# Mutating a nanobody against a STAS-like domain

The target is a STAS-like domain-containing protein from Eubacteriales: MNRVTLKFNNTLTNLAGAEFGKEIYEEQVKGKLDLNKKFEIQFPDQVKIVASSFVNSFFADIVREIGLKGLEDRLVIISNNSKLHDSIIKKLQ

The starting binder is a 122-residue nanobody: QVQLVESGGGSAQPGGSLRLSCAVSGSIDNIVRVGWFRQAPGKQRELVARIYIVTGVTNYADSVKGRFTISRDNGWNTVYLQSNSLKPEDSAVYYCNVLKLIGADQRLYNYWGQGTQVTVSS

Predicted structure:
Amino acid sequence: MNRVTLKFNNTLTNLAGAEFGKEIYEEQVKGKLDLNKKFEIQFPDQVKIVASSFVNSFFADIVREIGLKGLEDRLVIISNNSKLHDSIIKKLQ
Amino acid sequence: QVQLVESGGGSAQPGGSLRLSCAVSGSIDNIVRVGWFRQAPGKQRELVARIYIVTGVTNYADSVKGRFTISRDNGWNTVYLQSNSLKPEDSAVYYCNVLKLIGADQRLYNYWGQGTQVTVSS
């Protein structure tokens, strides 16, 4: 399966910060997805908010590699928070 | 808020081993990773090894892969660097480092120990 399941401390419900977004991308995502196909990024259940600063830095290298259109066409956000997908996509635009 | 004390440095012959320890005191909440860096005279500080708290992912500098192993106890009170097959080019001051999230805006902050000298005879 072309999926990464992100892991955070259980107490971390809001993801913010440009440096933190880049750090999590490097730790947990880089090199683990085939970006030429649809790919899934799963956020754990406790994550309720992902701020623009995190979104922009976390996805920066993916956008550099496949473009924003490529990301929008191929990315699927997996989360029990039904609003998280739309929230993340909106922040990329 | 986090204090780091290194120990276990000293002199070794080529091919020998040393085990460095980093005592970590303070809250480990919001620590992203713990690592070892080193700095030789006239050179920039370089990453040697690091370990991420939540995932357990480890990374090593190419120059130490297969020779050095980072590990920790169950409570993250002590982080270790087992340094085997030592070479003269491993001589440096070794620093323990903690990367931690600070504040509501989740900025990353580095904490450093005082360093411990490793000297490998030529």

The site combines a helical surface (target E19, F20, E23, I24, E27 and Q28) with nearby loops (K7, F8, N9, L12 and N14 through G17). All three of the nanobody's binding loops, or CDRs, reach it. Numbering runs sequentially along each chain rather than following an antibody scheme.

The structures here are modeled, so every effect on binding is a prediction too. Each design mutates the template, meaning the best nanobody so far.

## 1. What do V32L and R33Y do?

In CDR1, V32 grazes target F20 and E23, while R33 forms a salt bridge with E23.

Prediction: The pair stabilizes the complex, and both mutations enter the template. L32 packs against F20 and E23, Y33 only brushes E23, and binder L101 gains contact with target L12. Better packing may outweigh the lost salt bridge, though neither mutation can be credited alone.

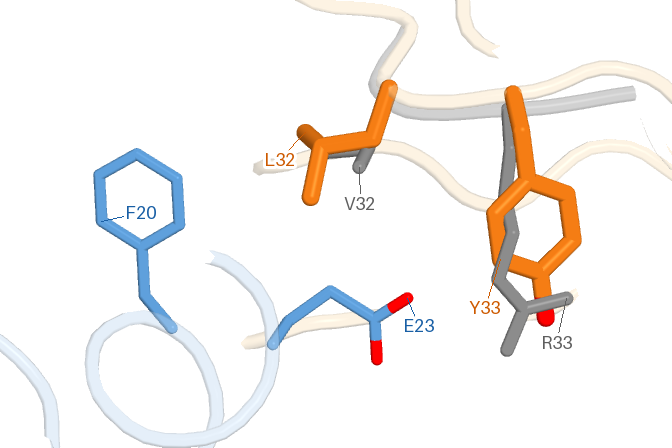
V32L and R33Y beside target F20 and E23, with old side chains gray, new ones orange and target residues blue. Here and below, any dashes link polar atoms that lie close in one sampled model; the discussion ignores those that don't recur across predictions.

## 2. How do D105N and L108E fare?

In CDR3, D105 skims target G17, and L108 rests against target E19 and F20.

Prediction: The complex is strongly destabilized, and no reliable binding pose emerges. A plausible cause is that E108 replaces a hydrophobic contact with a negative charge beside acidic E19.

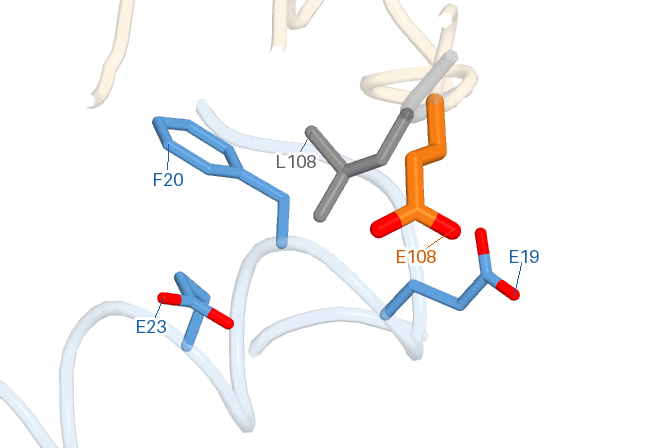
L108E with target E19, F20 and E23.

## 3. What about Y33E and T55D?

Y33 lies at the edge of target E23. T55, in CDR2, hydrogen-bonds to target E27 and packs against K7 and Q28.

Prediction: Together they greatly destabilize the complex, leaving the binder's placement uncertain. Both new carboxylates would face target glutamates, so repulsion is a likely contributor.

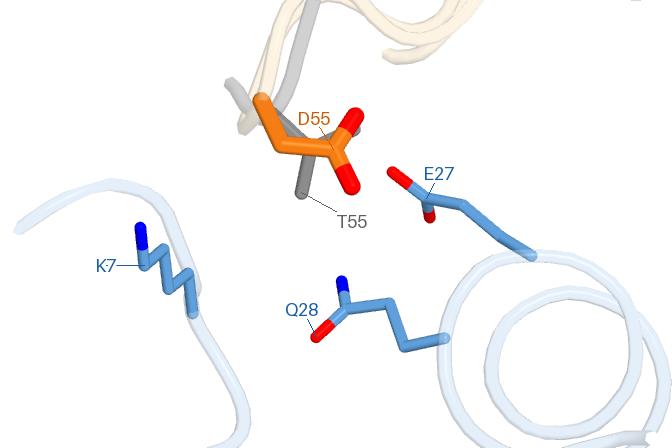
T55D with target K7, E27 and Q28.

## 4. What follows from T55I and L108K?

These mutations replace the threonine bonded to target E27 and the leucine lying against E19 and F20.

Prediction: Strong destabilization follows, with no dependable pose. Lysine could in principle pair with E19, but it is less hydrophobic than leucine, and isoleucine has no hydroxyl for E27. Either could be responsible.

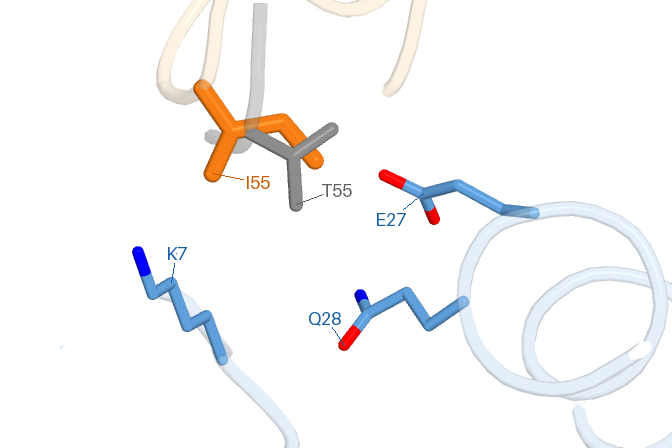
T55I near target K7, E27 and Q28.

## 5. What does T55L do alone?

Only T55 changes, at its position among target K7, E27 and Q28.

Prediction: This one mutation sharply destabilizes the complex, and the binder finds no convincing pose. Leucine is larger and its side chain cannot hydrogen-bond, suggesting that this spot suits a small hydrogen-bond donor. Aspartate and isoleucine do not meet that description either.

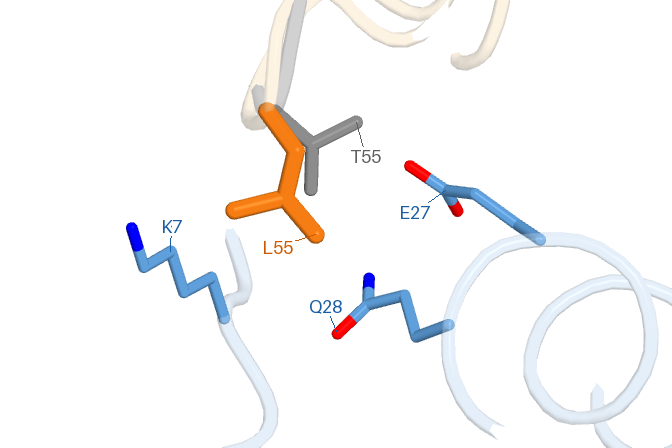
T55L alongside target K7, E27 and Q28.

## 6. How do L32I and L99I compare with leucine?

L32 packs against target F20 and E23, and L99 in CDR3 also leans on E23.

Prediction: The isoleucines heavily destabilize the complex, with no trustworthy pose to inspect. Isoleucine matches leucine in size but branches nearer the backbone, so shape may matter at one or both positions.

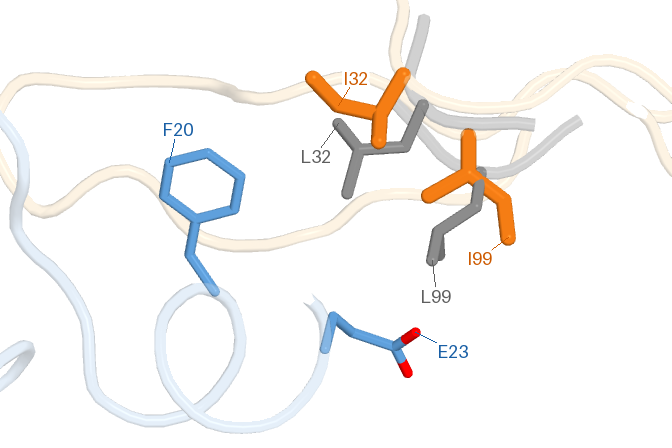
L32I and L99I with target F20 and E23.

## 7. What happens with L32N and L101I?

Both leucines contact target F20. L32 also meets E23, while L101 reaches target L12.

Prediction: This design destabilizes the complex by a wide margin. N32 only grazes its partners, and I101 keeps F20 but loses L12. Binder Q106 picks up contact with F20, apparently too little to offset the thinner hydrophobic packing.

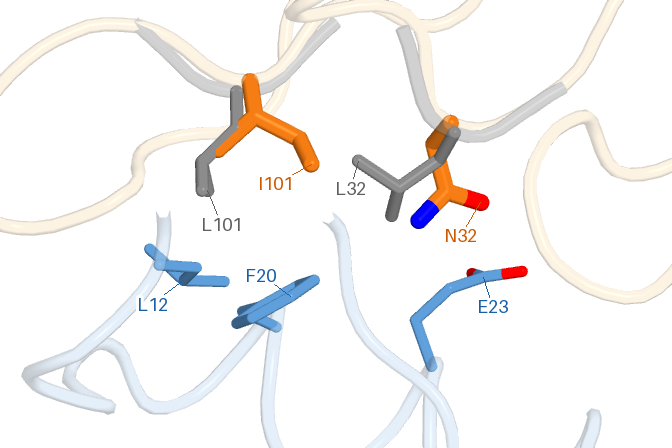
L32N and L101I with target L12, F20 and E23.

## 8. What is the effect of D105G?

D105 makes only glancing contact with target G17.

Prediction: Stability is essentially unchanged, and the template keeps D105. Glycine grazes G17 just as aspartate does, which suggests that this side chain adds little to the interface.

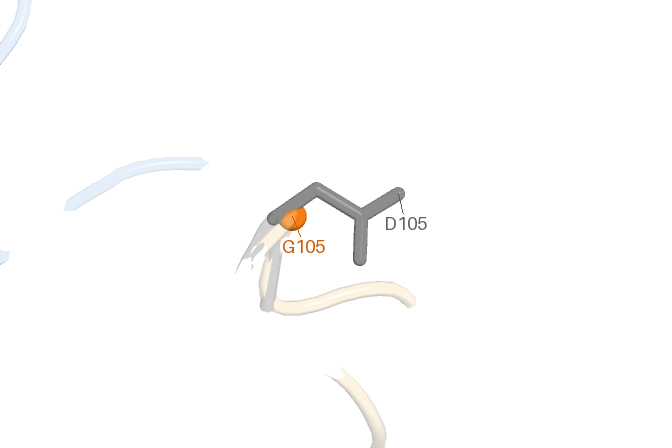
A close-up of D105G.

## 9. How does L108S play out?

Small, polar serine replaces the leucine that sits against target E19 and F20.

Prediction: Serine severely destabilizes the complex. It hydrogen-bonds to E19 but leaves F20. Binder V57 gains packing with target E27, while binder L99, L101 and Q106 lose theirs with target E23, L12 and A16, respectively. The new hydrogen bond seems a poor trade for covering F20.

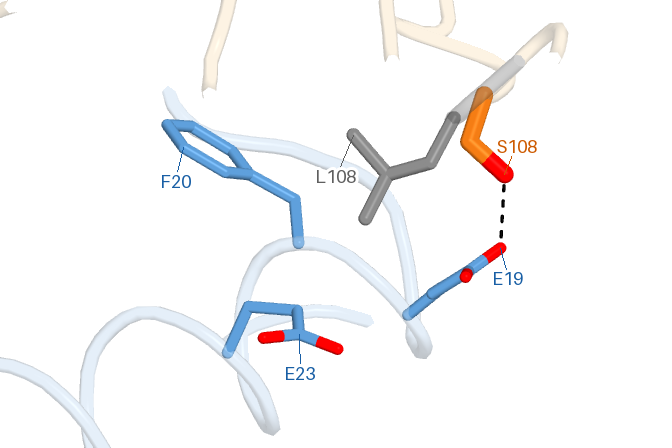
L108S with target E19, F20 and E23.

## 10. What comes of V57I and D105N?

Both old residues are peripheral: V57 in CDR2 brushes target E27, and D105 brushes G17.

Prediction: The pair greatly destabilizes the complex. The binder shifts, neither new residue holds a steady contact, and L101 loses target L12. The faint original contacts do not explain so large an effect.

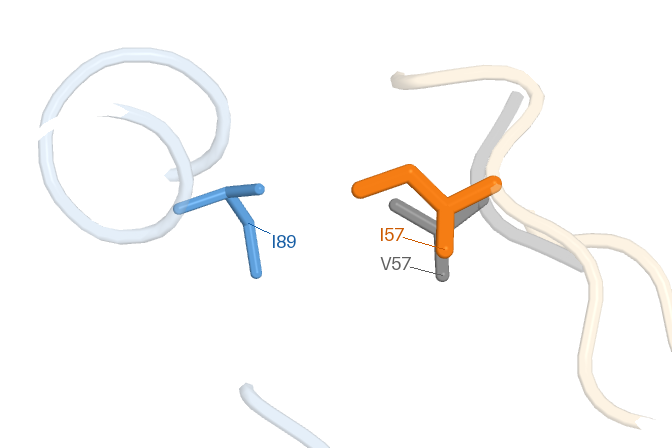
V57I with target I89.

## 11. What does L99Y change?

An aromatic ring replaces the leucine that leans on target E23.

Prediction: The complex is about as stable as before, so L99 stays. Y99 maintains the E23 contact, while binder L32 loses target F20 and binder L101 loses target L12. There appears to be room for a larger residue, with no net benefit.

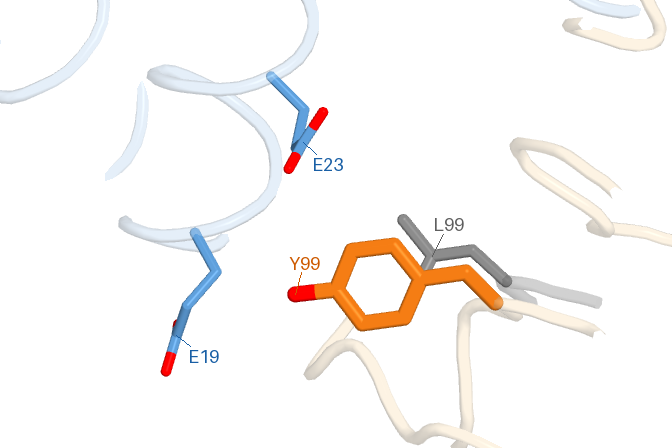
L99Y near target E19 and E23.

## 12. How do V54E and T55R fare together?

V54 packs against target K7 and F8, next to the hydrogen bond between T55 and target E27.

Prediction: They strongly destabilize the complex, and the pose becomes uncertain. The new charges look complementary to K7 and E27, but these long side chains may not fit where compact ones sit.

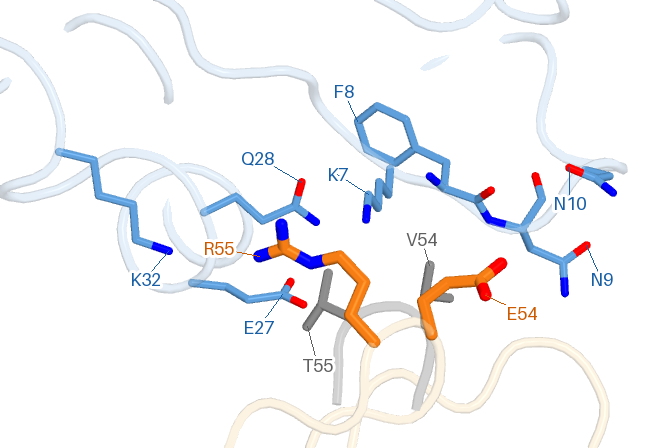
V54E and T55R among target residues including K7, F8, E27 and Q28.

## 13. What about Y33H?

Y33 makes only light contact with target E23.

Prediction: Histidine destabilizes the complex. It still brushes E23, but binder L101 loses target L12 and binder L108 loses target F20. The effect may be indirect, with tyrosine helping to position CDR3.

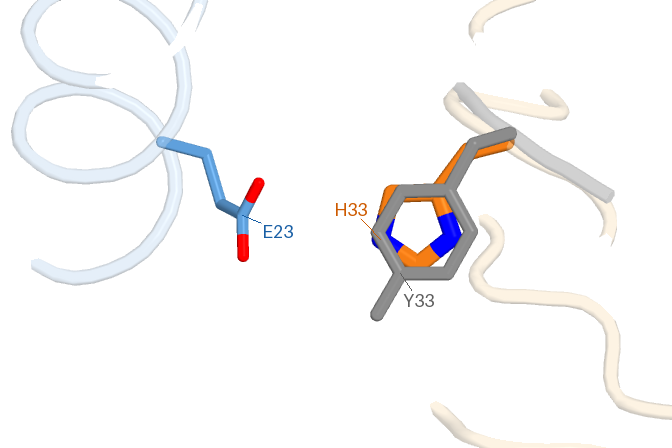
Y33H beside target E23.

## 14. What does L108I do?

The leucine against target E19 and F20 becomes its isomer.

Prediction: The swap destabilizes the complex, though less than serine does. I108 retains E19 but misses F20. Binder L101 also loses target L12, while Q106 gains F20. Hydrophobicity alone seems insufficient here without leucine's reach.

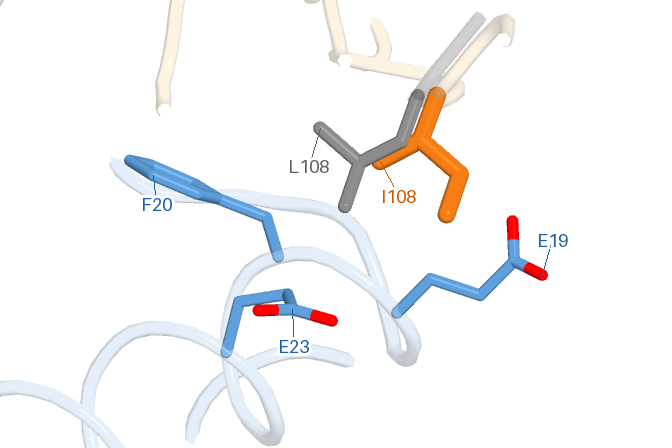
L108I with target E19, F20 and E23.

## 15. What happens with Q106W?

Q106 in CDR3 hydrogen-bonds to the backbone of target N14 and A16 and packs against A16.

Prediction: The result is a large destabilization, without a credible pose. A bulky, rigid indole probably cannot reproduce the bonds that glutamine's amide makes to this loop.

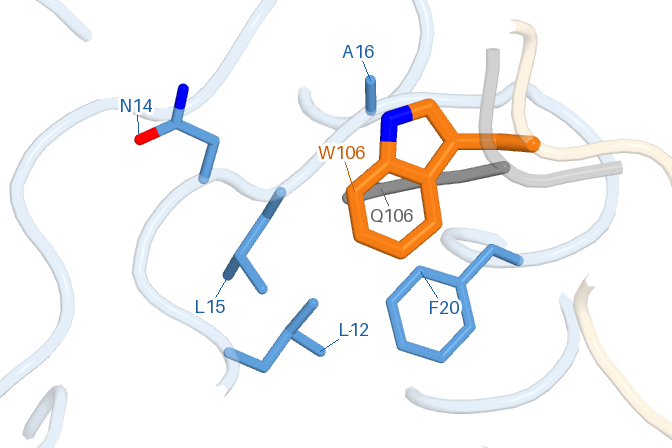
Q106W with target L12, N14, L15, A16 and F20.

## 16. What happens with L101W?

L101 touches the hydrophobic patch formed by target L12 and F20.

Prediction: Tryptophan stabilizes the complex and joins the template. W101 keeps both contacts, and binder Q106 gains F20 as binder L32 gives it up. The broad ring likely covers the patch more fully than leucine or isoleucine can.

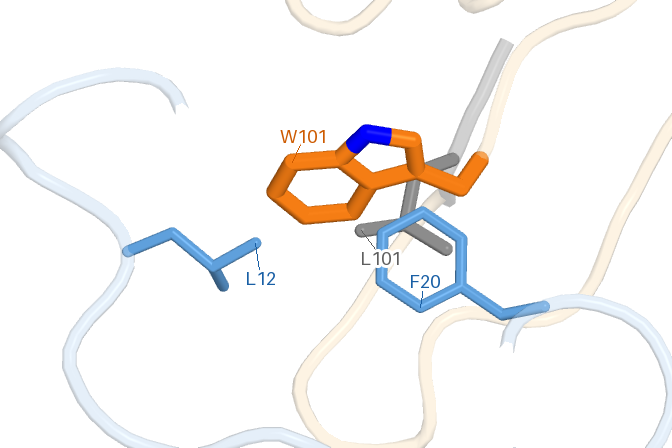
L101W with target L12 and F20.

## 17. What do L32V and Y52F do?

L32 now packs against target E23. Y52, in CDR2, hydrogen-bonds to E23 and lies against E27.

Prediction: The pair strongly destabilizes the complex, and no pose is reliable. Losing the tyrosine hydroxyl is a reasonable suspect, since the starting binder accommodates valine at 32, but the two effects are not separated.

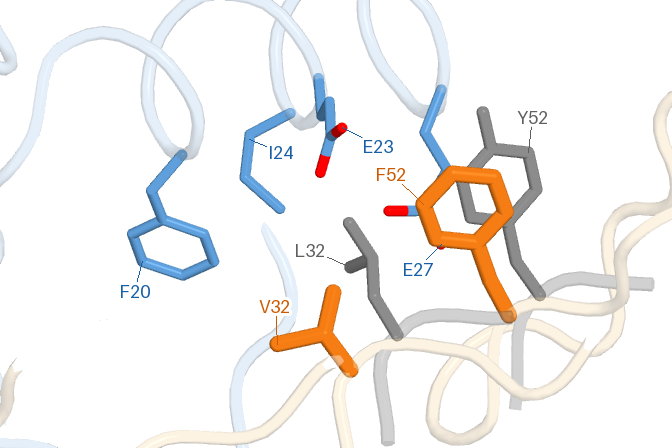
L32V and Y52F with target F20, E23, I24 and E27.

## What this target wants from a binder

The best design overall carries V32L, R33Y and L101W, and is predicted to form a more stable complex than the starting nanobody, with a confidently modeled interface.

Its sequence is: QVQLVESGGGSAQPGGSLRLSCAVSGSIDNILYVGWFRQAPGKQRELVARIYIVTGVTNYADSVKGRFTISRDNGWNTVYLQSNSLKPEDSAVYYCNVLKWIGADQRLYNYWGQGTQVTVSS

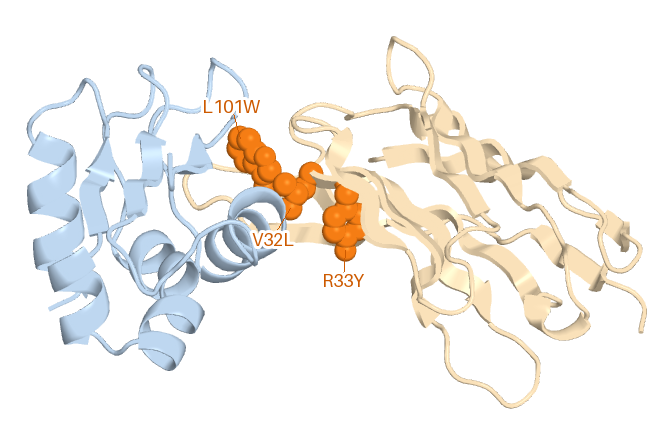
The whole final complex, with the target pale blue, the binder pale orange and side chains that differ from the start as orange spheres.

The predictions favor hydrophobic cover for target L12 and F20: tryptophan at binder position 101 spans both, and leucine at 108 reaches F20 where serine and isoleucine fall short.

Around that patch, they favor neutral hydrogen-bond donors: compact T55 for target E27, Q106 for the backbone at target A16, and probably Y52 for target E23. Binder L32, V54 and L99 complete the packing, although 32 and 54 are never changed alone. Tyrosine is preferred to histidine at 33, while tyrosine at 99 and glycine at 105 are tolerated.

The models argue against bulk at 55 and 106 and against polar replacements at 108. Designs that add charges facing the acidic helix also fare badly, even when the charges look complementary, though each carries two mutations. Every design that trades leucine for isoleucine loses predicted stability, so side-chain shape deserves as much attention as chemistry.